The target was a DUF5133 domain-containing protein from Streptomyces, possibly one domain of it: MLVPDPKVVRQLLTRYATLRIAHAEQETPQTARGLTEVSDALCTLMGESRILDAITAADEVLLAASRTARARTGRVPDTGEEHSLSLAV

The starting design was an antibody Fv: VH: QVQLVQSEAEVKKPGSSVKVSCKASGGSSSNYAISWVRQAPGQGLEWMGGIILSRGTANYAQKFQGRVTITADKSTSTAYMELSSLRSEDTAVYYCAREVHLYGGVGWSVMLYWGQGTLVTVSS VL: DIQMTQSPSSLSASVGDRVTITCRASQSVSIFLNWYQQKPGKAPKLLIYATSNLYSGVPSRFSGSGSGTDFTLTISSLQPEDFATYYCQQNYGSPGTFGQGTKVEIK

The predicted pose of the binder on its target:
Amino acid sequence: MLVPDPKVVRQLLTRYATLRIAHAEQETPQTARGLTEVSDALCTLMGESRILDAITAADEVLLAASRTARARTGRVPDTGEEHSLSLAV
Amino acid sequence: QVQLVQSEAEVKKPGSSVKVSCKASGGSSSNYAISWVRQAPGQGLEWMGGIILSRGTANYAQKFQGRVTITADKSTSTAYMELSSLRSEDTAVYYCAREVHLYGGVGWSVMLYWGQGTLVTVSS
Amino acid sequence: DIQMTQSPSSLSASVGDRVTITCRASQSVSIFLNWYQQKPGKAPKLLIYATSNLYSGVPSRFSGSGSGTDFTLTISSLQPEDFATYYCQQNYGSPGTFGQGTKVEIK
């Protein structure tokens, strides 16, 4: 699949965000496992090895699918001071 | 049961400083930031700055650069916001909020838990 | 900074009415727009995250839509407890910025 289905991409991003909120409210084995599973699914779908890269690629798919002009952002950190500790959750 | 408890209301004179505390308890110990948002009477929400507790790294809104200092004490899970050279227009309720980063790193967050607010009144 | 402009500044509506609040960004924020509800004397509460996702416990009469620069919060059937001020917030660019707020009054 050269370009992932935007509906699937949005569903996975939504699940990831929802699990991040649930895990922040209460850490459980279930939320931790869910985050790992969705992170792996996003990485596989987007063809990326790191969750931050997968999320950036997913954002580009959603922007391209909308009827608005494409926008680029500093969502991918350019400074190098962004740490990936939050992604390992 | 994430809770953010802020210090009590203060009355200050122009030209002085105020330091508001925000003690966090409960919730996940993983990645989060404490942001400071103020609200003048009858006005909207204004972001002042924030700090990542685990790193101690603070960022400030340009409007407040040079007047605001945000710090944290990891051992007590407490963040502090100090605003100097107070003026009457600094009269506001000052909120702290715990950000949850939806996608890690800086950006893409929600202010999920808010403190009760601290009224700072600046008057002669 | 990315400017967020809400409209209207205030509105009055009857219980049962459909209410629509708009939020416009000065540049694209993709889907990264949150909505908060604030009742008098209380801190804001998260209502909707990432444009259209309802936070836990938020009634289904609330919905969000949009992308890029134009976003909408809709209350399909206004209830007395929905009297509040609503704020959009973008968190796509740094710093995250709030709209000016929309006060919803019940007739």

The site was mostly helical. In the VH CDR-H3 loop, V100, L102, V110 and L112 covered target A17, I21 and A24 between them, Y103 lay against target L13, Y16 and I55, and the backbone of H101 hydrogen-bonded to target R20. VL supplied hydrogen bonds from Y49 to target T18, Y55 to target E25, and S30 to target D59. In the target's loops, E27 met VH S28, and E81 formed a salt bridge with VH R55.

All structures and outcomes here were model predictions, and experiments might show something different. Residues are numbered sequentially along each chain, not by an antibody scheme, and binder positions are marked VH or VL. Each trial was made from and compared with the best design so far, called the template.

Trial 1 changed F to D at VL position 32, in CDR-L1, where the phenylalanine only grazed target D59. In the prediction, the mutation appeared inconsequential for binding, and the starting design remained the template. The aspartate made no lasting contact, and the pose shifted. An acid near D59 might have been expected to cost something, but the position probably engaged the target too lightly to matter.

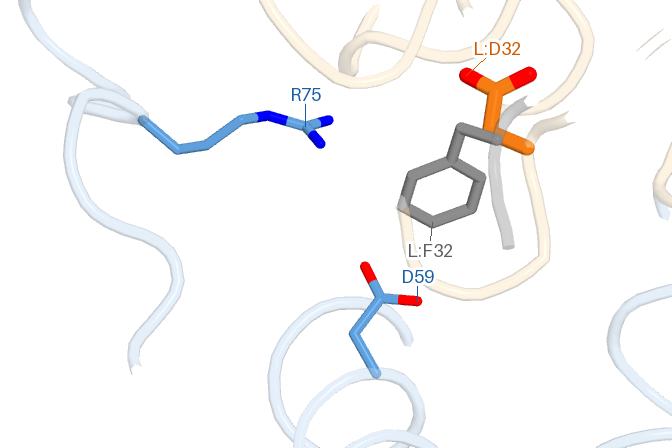
F to D at VL position 32 is shown with target D59 and R75, with the old side chain gray, the new one orange and target residues blue. Throughout, dashed lines are the polar contacts of just the one model drawn; the description keeps to bonds found in a majority of the models.

Trial 2 combined Y to F at VH position 103 with Y to L at VL position 92, in CDR-L3. VH Y103 had packed against target L13, Y16 and I55, while VL Y92 had brushed target D59, L63 and R72. Under these mutations, the interface was predicted to become neither stronger nor weaker, so neither was kept. In a shifted pose, VH F103 retained the same partners and VL L92 rested on target H83. This suggested that the ring at VH position 103 could serve its hydrophobic patch without a hydroxyl.

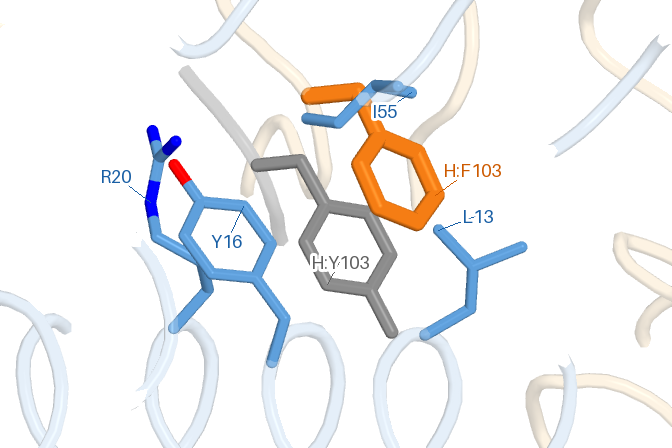
Y to F at VH position 103 is shown with target L13, Y16, R20 and I55, with the old binder overlaid on the new pose.

Trial 3 changed N to Y at VL position 91 and Y to A at VL position 92. The asparagine had no consistent target contact, and the tyrosine had only its light ones. The variant built from the template was modelled as neither the stronger nor the weaker binder, and it was set aside. The pose moved, and neither new side chain settled on the target. Apparently the original pair had contributed little that could be lost.

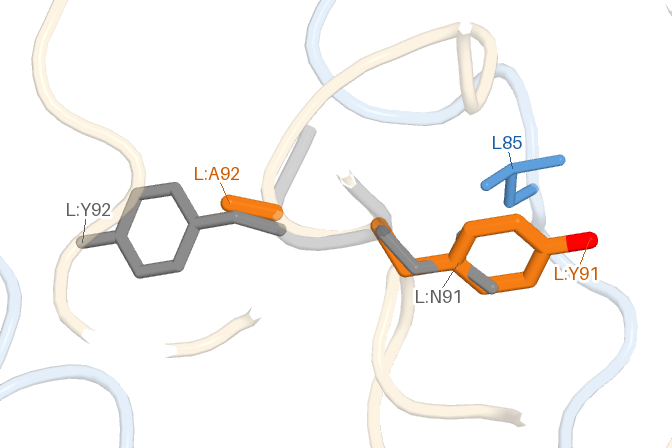
N to Y at VL position 91 and Y to A at VL position 92 are shown with target L85, with the old binder overlaid on the new pose.

Trial 4 changed S to E at VL position 30. This CDR-L1 serine hydrogen-bonded to target D59 and packed against target L63. In silico, the mutation lowered affinity for the target, and the template stood. The variant could not be placed reliably, so its contacts were unknown. A likely explanation was that a small hydrogen-bond donor had given way to a longer, negatively charged side chain facing another acid.

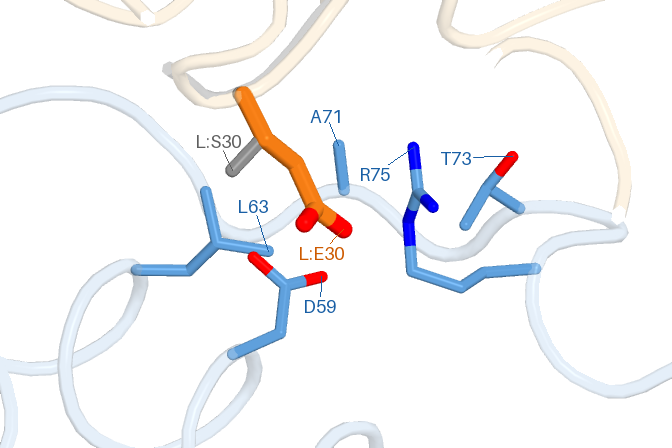
S to E at VL position 30 is shown with target D59, L63 and R75, with the variant overlaid on the earlier pose.

Trial 5 paired S to G at VL position 30 with Y to V at VL position 55. Besides the serine's contacts with target D59 and L63, this involved a CDR-L2 tyrosine that packed on target I21 and E25 and hydrogen-bonded to E25. With both mutations engineered in, the binder was predicted to be a looser partner, and both were dropped. No trustworthy pose emerged. Glycine and valine could not reproduce the side-chain hydrogen bonds and offered less packing surface, which may have explained the loss, though their shares could not be separated.

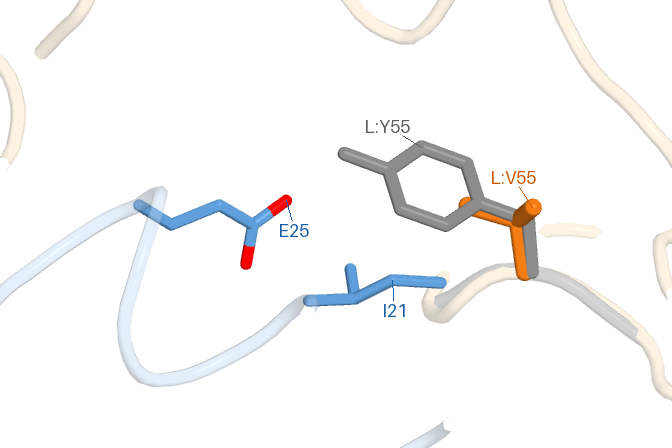
Y to V at VL position 55 is shown with target I21 and E25, with the variant overlaid on the earlier pose.

Trial 6 changed I to K at VL position 31, in CDR-L1, where the isoleucine lightly touched target R10 and L62. The mutation appeared detrimental to predicted binding and was not retained. The model was unsure how this variant would sit. Lysine would plausibly have brought a positive charge close to R10 while removing a branched nonpolar neighbour from L62. Even a light contact could therefore restrict which chemistry fitted.

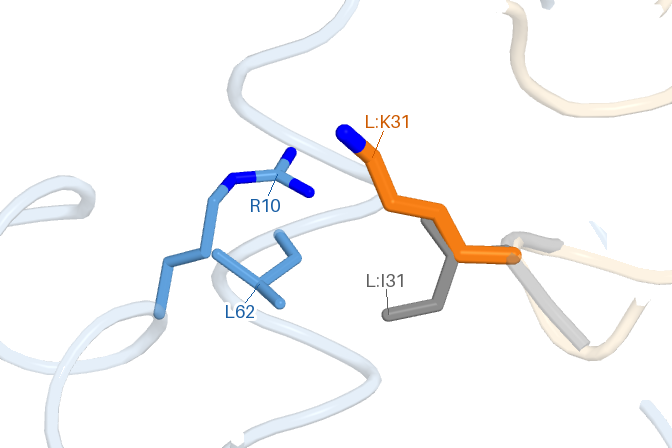
I to K at VL position 31 is shown with target R10 and L62, with the variant overlaid on the earlier pose.

Trial 7 combined G to N at VH position 27 with Y to V at VL position 55. The CDR-H1 glycine skimmed target A24, and the tyrosine held target I21 and E25. Under this pair, the computed interface became weaker, leaving the template unchanged. Again there was no dependable pose. Valine at VL position 55 had now featured in two variants with poorer predictions, making it the natural suspect, but it had not been tested alone.

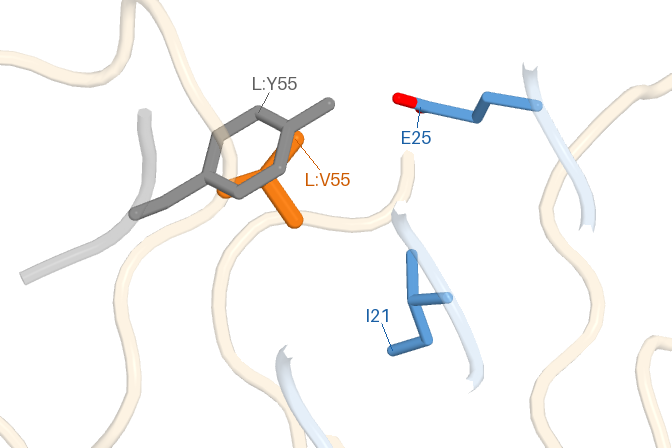
Y to V at VL position 55 is shown with target I21 and E25.

Trial 8 changed N to L at VH position 31, a CDR-H1 residue in marginal contact with target V89. The resulting variant was predicted to bind about as strongly as the template and was not adopted. The leucine only just reached target R20. Added hydrophobicity probably brought no benefit because the side chain found little surface to bury itself against.

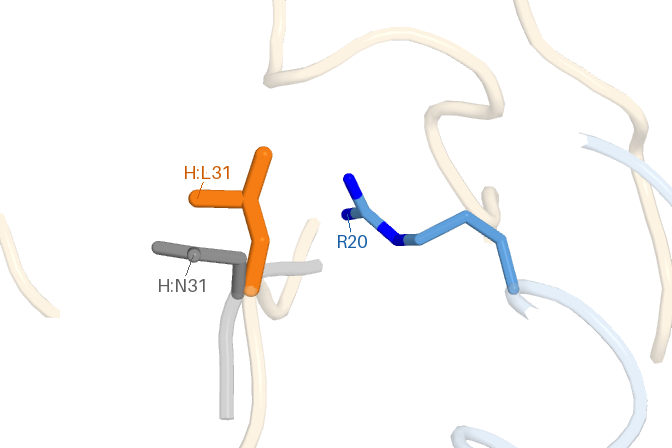
N to L at VH position 31 is shown with target R20, with the old binder overlaid on the new pose.

Trial 9 changed Y to R at VL position 92, replacing the tyrosine that sat loosely beside target D59, L63 and R72. In silico, the mutation raised affinity by a large margin, and the variant became the template. The pose shifted, and the arginine packed against target D59 and formed a salt bridge with it. Its long, positively charged side chain could pair with this acid as the earlier leucine and alanine could not. That was a plausible source of the gain, although the changed pose may also have contributed.

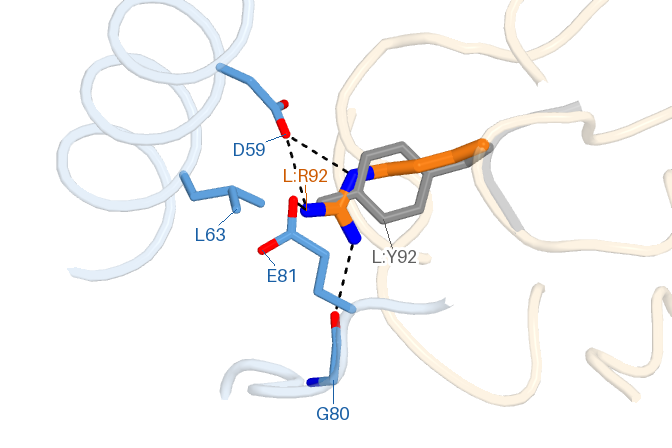
Y to R at VL position 92 is shown with target D59, L63 and E81, with the old binder overlaid on the new pose.

Trial 10 changed N to A at VL position 53, in CDR-L2, where the asparagine packed against target T14. With this mutation, the binder was predicted to be a much tighter partner, and VL A53 joined VL R92 in the template. The alanine made only glancing contact with target T14 and T18, so the contacts did not explain the size of the gain. Possibly the smaller side chain relieved crowding or avoided burying an amide that had no hydrogen-bond partner.

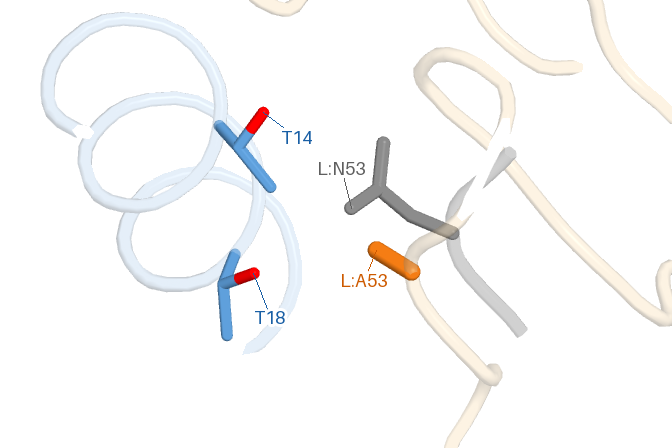
N to A at VL position 53 is shown with target T14 and T18.

Trial 11 changed R back to Y at VL position 92. In the current template, the arginine formed its salt bridge with target D59 and packed on target L63. The reversal appeared inconsequential for predicted binding, so the arginine stayed. This time the tyrosine hydrogen-bonded to target D59 and packed against target D59, L63 and H83, while VH Y113 gained a hydrogen bond to target E25. With VL A53 present, tyrosine seemed able to engage D59 well enough to replace the salt bridge. The advantage of arginine thus appeared to depend on the surrounding design.

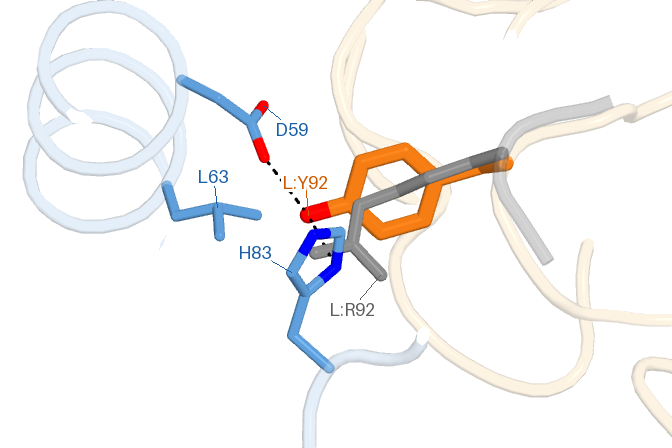
R to Y at VL position 92 is shown with target D59, L63 and H83, with the old binder overlaid on the new pose.

Trial 12 combined S to W at VL position 28 with Y to M at VL position 55. The CDR-L1 serine lay at the fringe of target L63, S66 and R70, and the tyrosine still engaged target I21 and E25. Under these mutations, the modelled interface became neither stronger nor weaker, and neither was carried forward.

The tryptophan spread over target D59, L62, L63 and S66, while the methionine kept I21 but lost E25. Elsewhere, VH L112 moved from target E25 to I21, VL I31 lost its packing on target L62, and VL F32 lost its packing on target D59. Gains and losses may have cancelled. The hydrogen bond from VL Y55 was apparently dispensable in this combination.

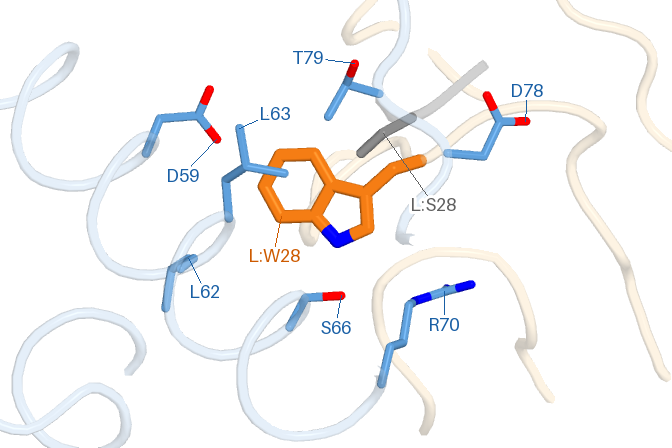
S to W at VL position 28 is shown with target D59, L62, L63, S66 and R70.

Trial 13 combined H to N at VH position 101 with S to T at VL position 30. The histidine's backbone hydrogen-bonded to target R20, and the serine hydrogen-bonded to target D59. The variant built from the template was predicted to be the stronger binder, and it became the new template with both mutations. Both hydrogen bonds survived. VH N101 also packed on target A88, and VL T30 on target L62 and L63. Threonine keeps serine's hydroxyl and adds a methyl group, which probably suited an acid flanked by leucines. Still, neither mutation could be credited individually.

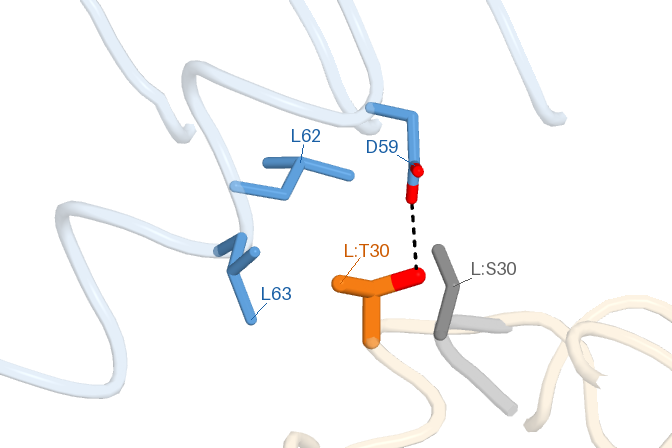
S to T at VL position 30 is shown with target D59, L62 and L63.

Trial 14 paired N to W at VH position 101 with Y to E at VL position 55. The asparagine contacted target R20 and A88, and the tyrosine contacted target I21 and E25. In silico, the pair lowered affinity, and the template was retained. The tryptophan hydrogen-bonded to the backbone of target L87 and packed on target L87, A88 and V89, but the bond to R20 was gone. The glutamate sat close to the like charge of target E25. Repulsion there, the lost contacts, or both probably outweighed the new packing.

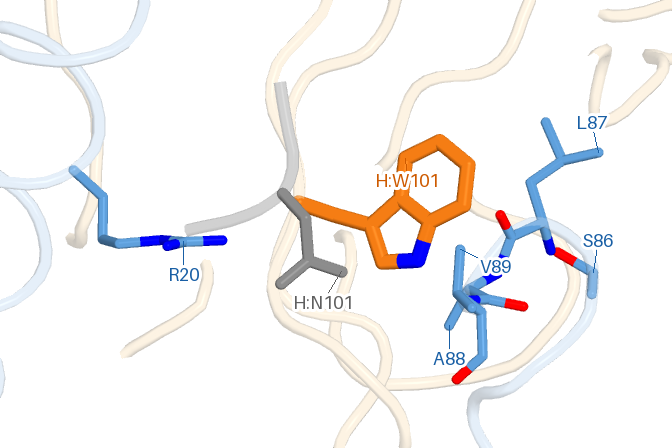
N to W at VH position 101 is shown with target R20, L87, A88 and V89.

Trial 15 changed S to K at VH position 54, a CDR-H2 residue with no persistent target contact. With this mutation engineered in, the binder was expected to be an essentially unchanged partner, and the template stayed. The pose shifted, but the lysine also failed to engage the target. Its charge presumably had no partner within reach.

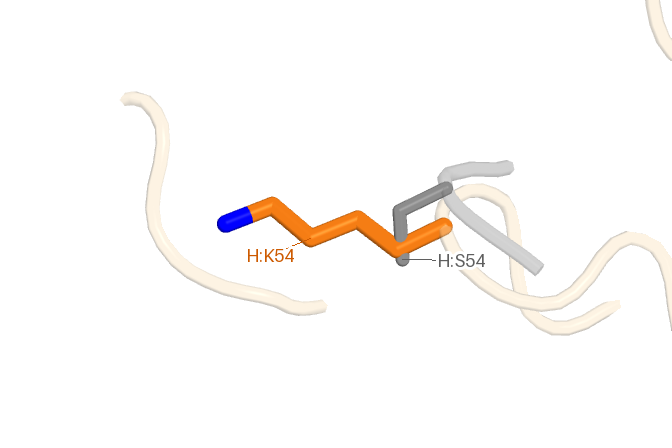
S to K at VH position 54 is shown with the old binder overlaid on the new pose and no target residue close enough to draw.

The best design overall came from trial 13. It carried H to N at VH position 101, S to T at VL position 30, N to A at VL position 53, and Y to R at VL position 92. It was predicted to bind far better than the starting design, with a confidently modelled interface.

Its sequence was: VH: QVQLVQSEAEVKKPGSSVKVSCKASGGSSSNYAISWVRQAPGQGLEWMGGIILSRGTANYAQKFQGRVTITADKSTSTAYMELSSLRSEDTAVYYCAREVNLYGGVGWSVMLYWGQGTLVTVSS VL: DIQMTQSPSSLSASVGDRVTITCRASQSVTIFLNWYQQKPGKAPKLLIYATSALYSGVPSRFSGSGSGTDFTLTISSLQPEDFATYYCQQNRGSPGTFGQGTKVEIK

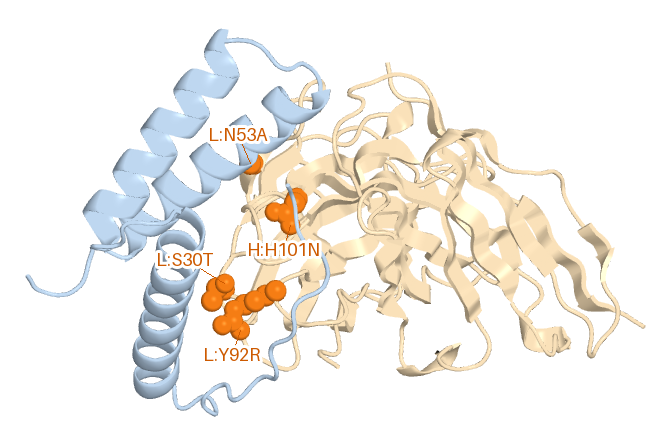
The whole final complex is shown with the target pale blue, the binder pale orange and the side chains that differ from the start as orange spheres.

Taken together, the predictions favored a nonpolar CDR-H3 surface against the target's helices. VH V100, L102 and V110 gathered around target I21, an aromatic ring at VH position 103 lay on target L13, Y16 and I55, and VH W108 covered target I55 and D59. VH N101 held target R20 through its backbone, while VL Y49 and Y55 combined packing on target I21 with hydrogen bonds to target T18 and E25. Several of these residues were never varied, so their importance was inferred from the structure alone.

Around target D59, the predictions favored hydrogen-bond donors that could also pack: a small hydroxyl-bearing residue at VL position 30, threonine in the best design, and arginine at VL position 92, which also paired with target E82. Tyrosine did about as well at VL position 92 once VL A53 was present. They also favored that small alanine beside target T14, and nonpolar VL I31 against target R10, L13 and L62.

The predictions argued against glutamate at VL position 30 and lysine at VL position 31, each near a like charge on the target. Less certainly, because they were only tested in pairs, they disfavored valine or glutamate at VL position 55, glycine at VL position 30, asparagine at VH position 27 and tryptophan at VH position 101. Adding hydrophobicity or charge at peripheral positions such as VH 31 and VH 54 brought no predicted gain.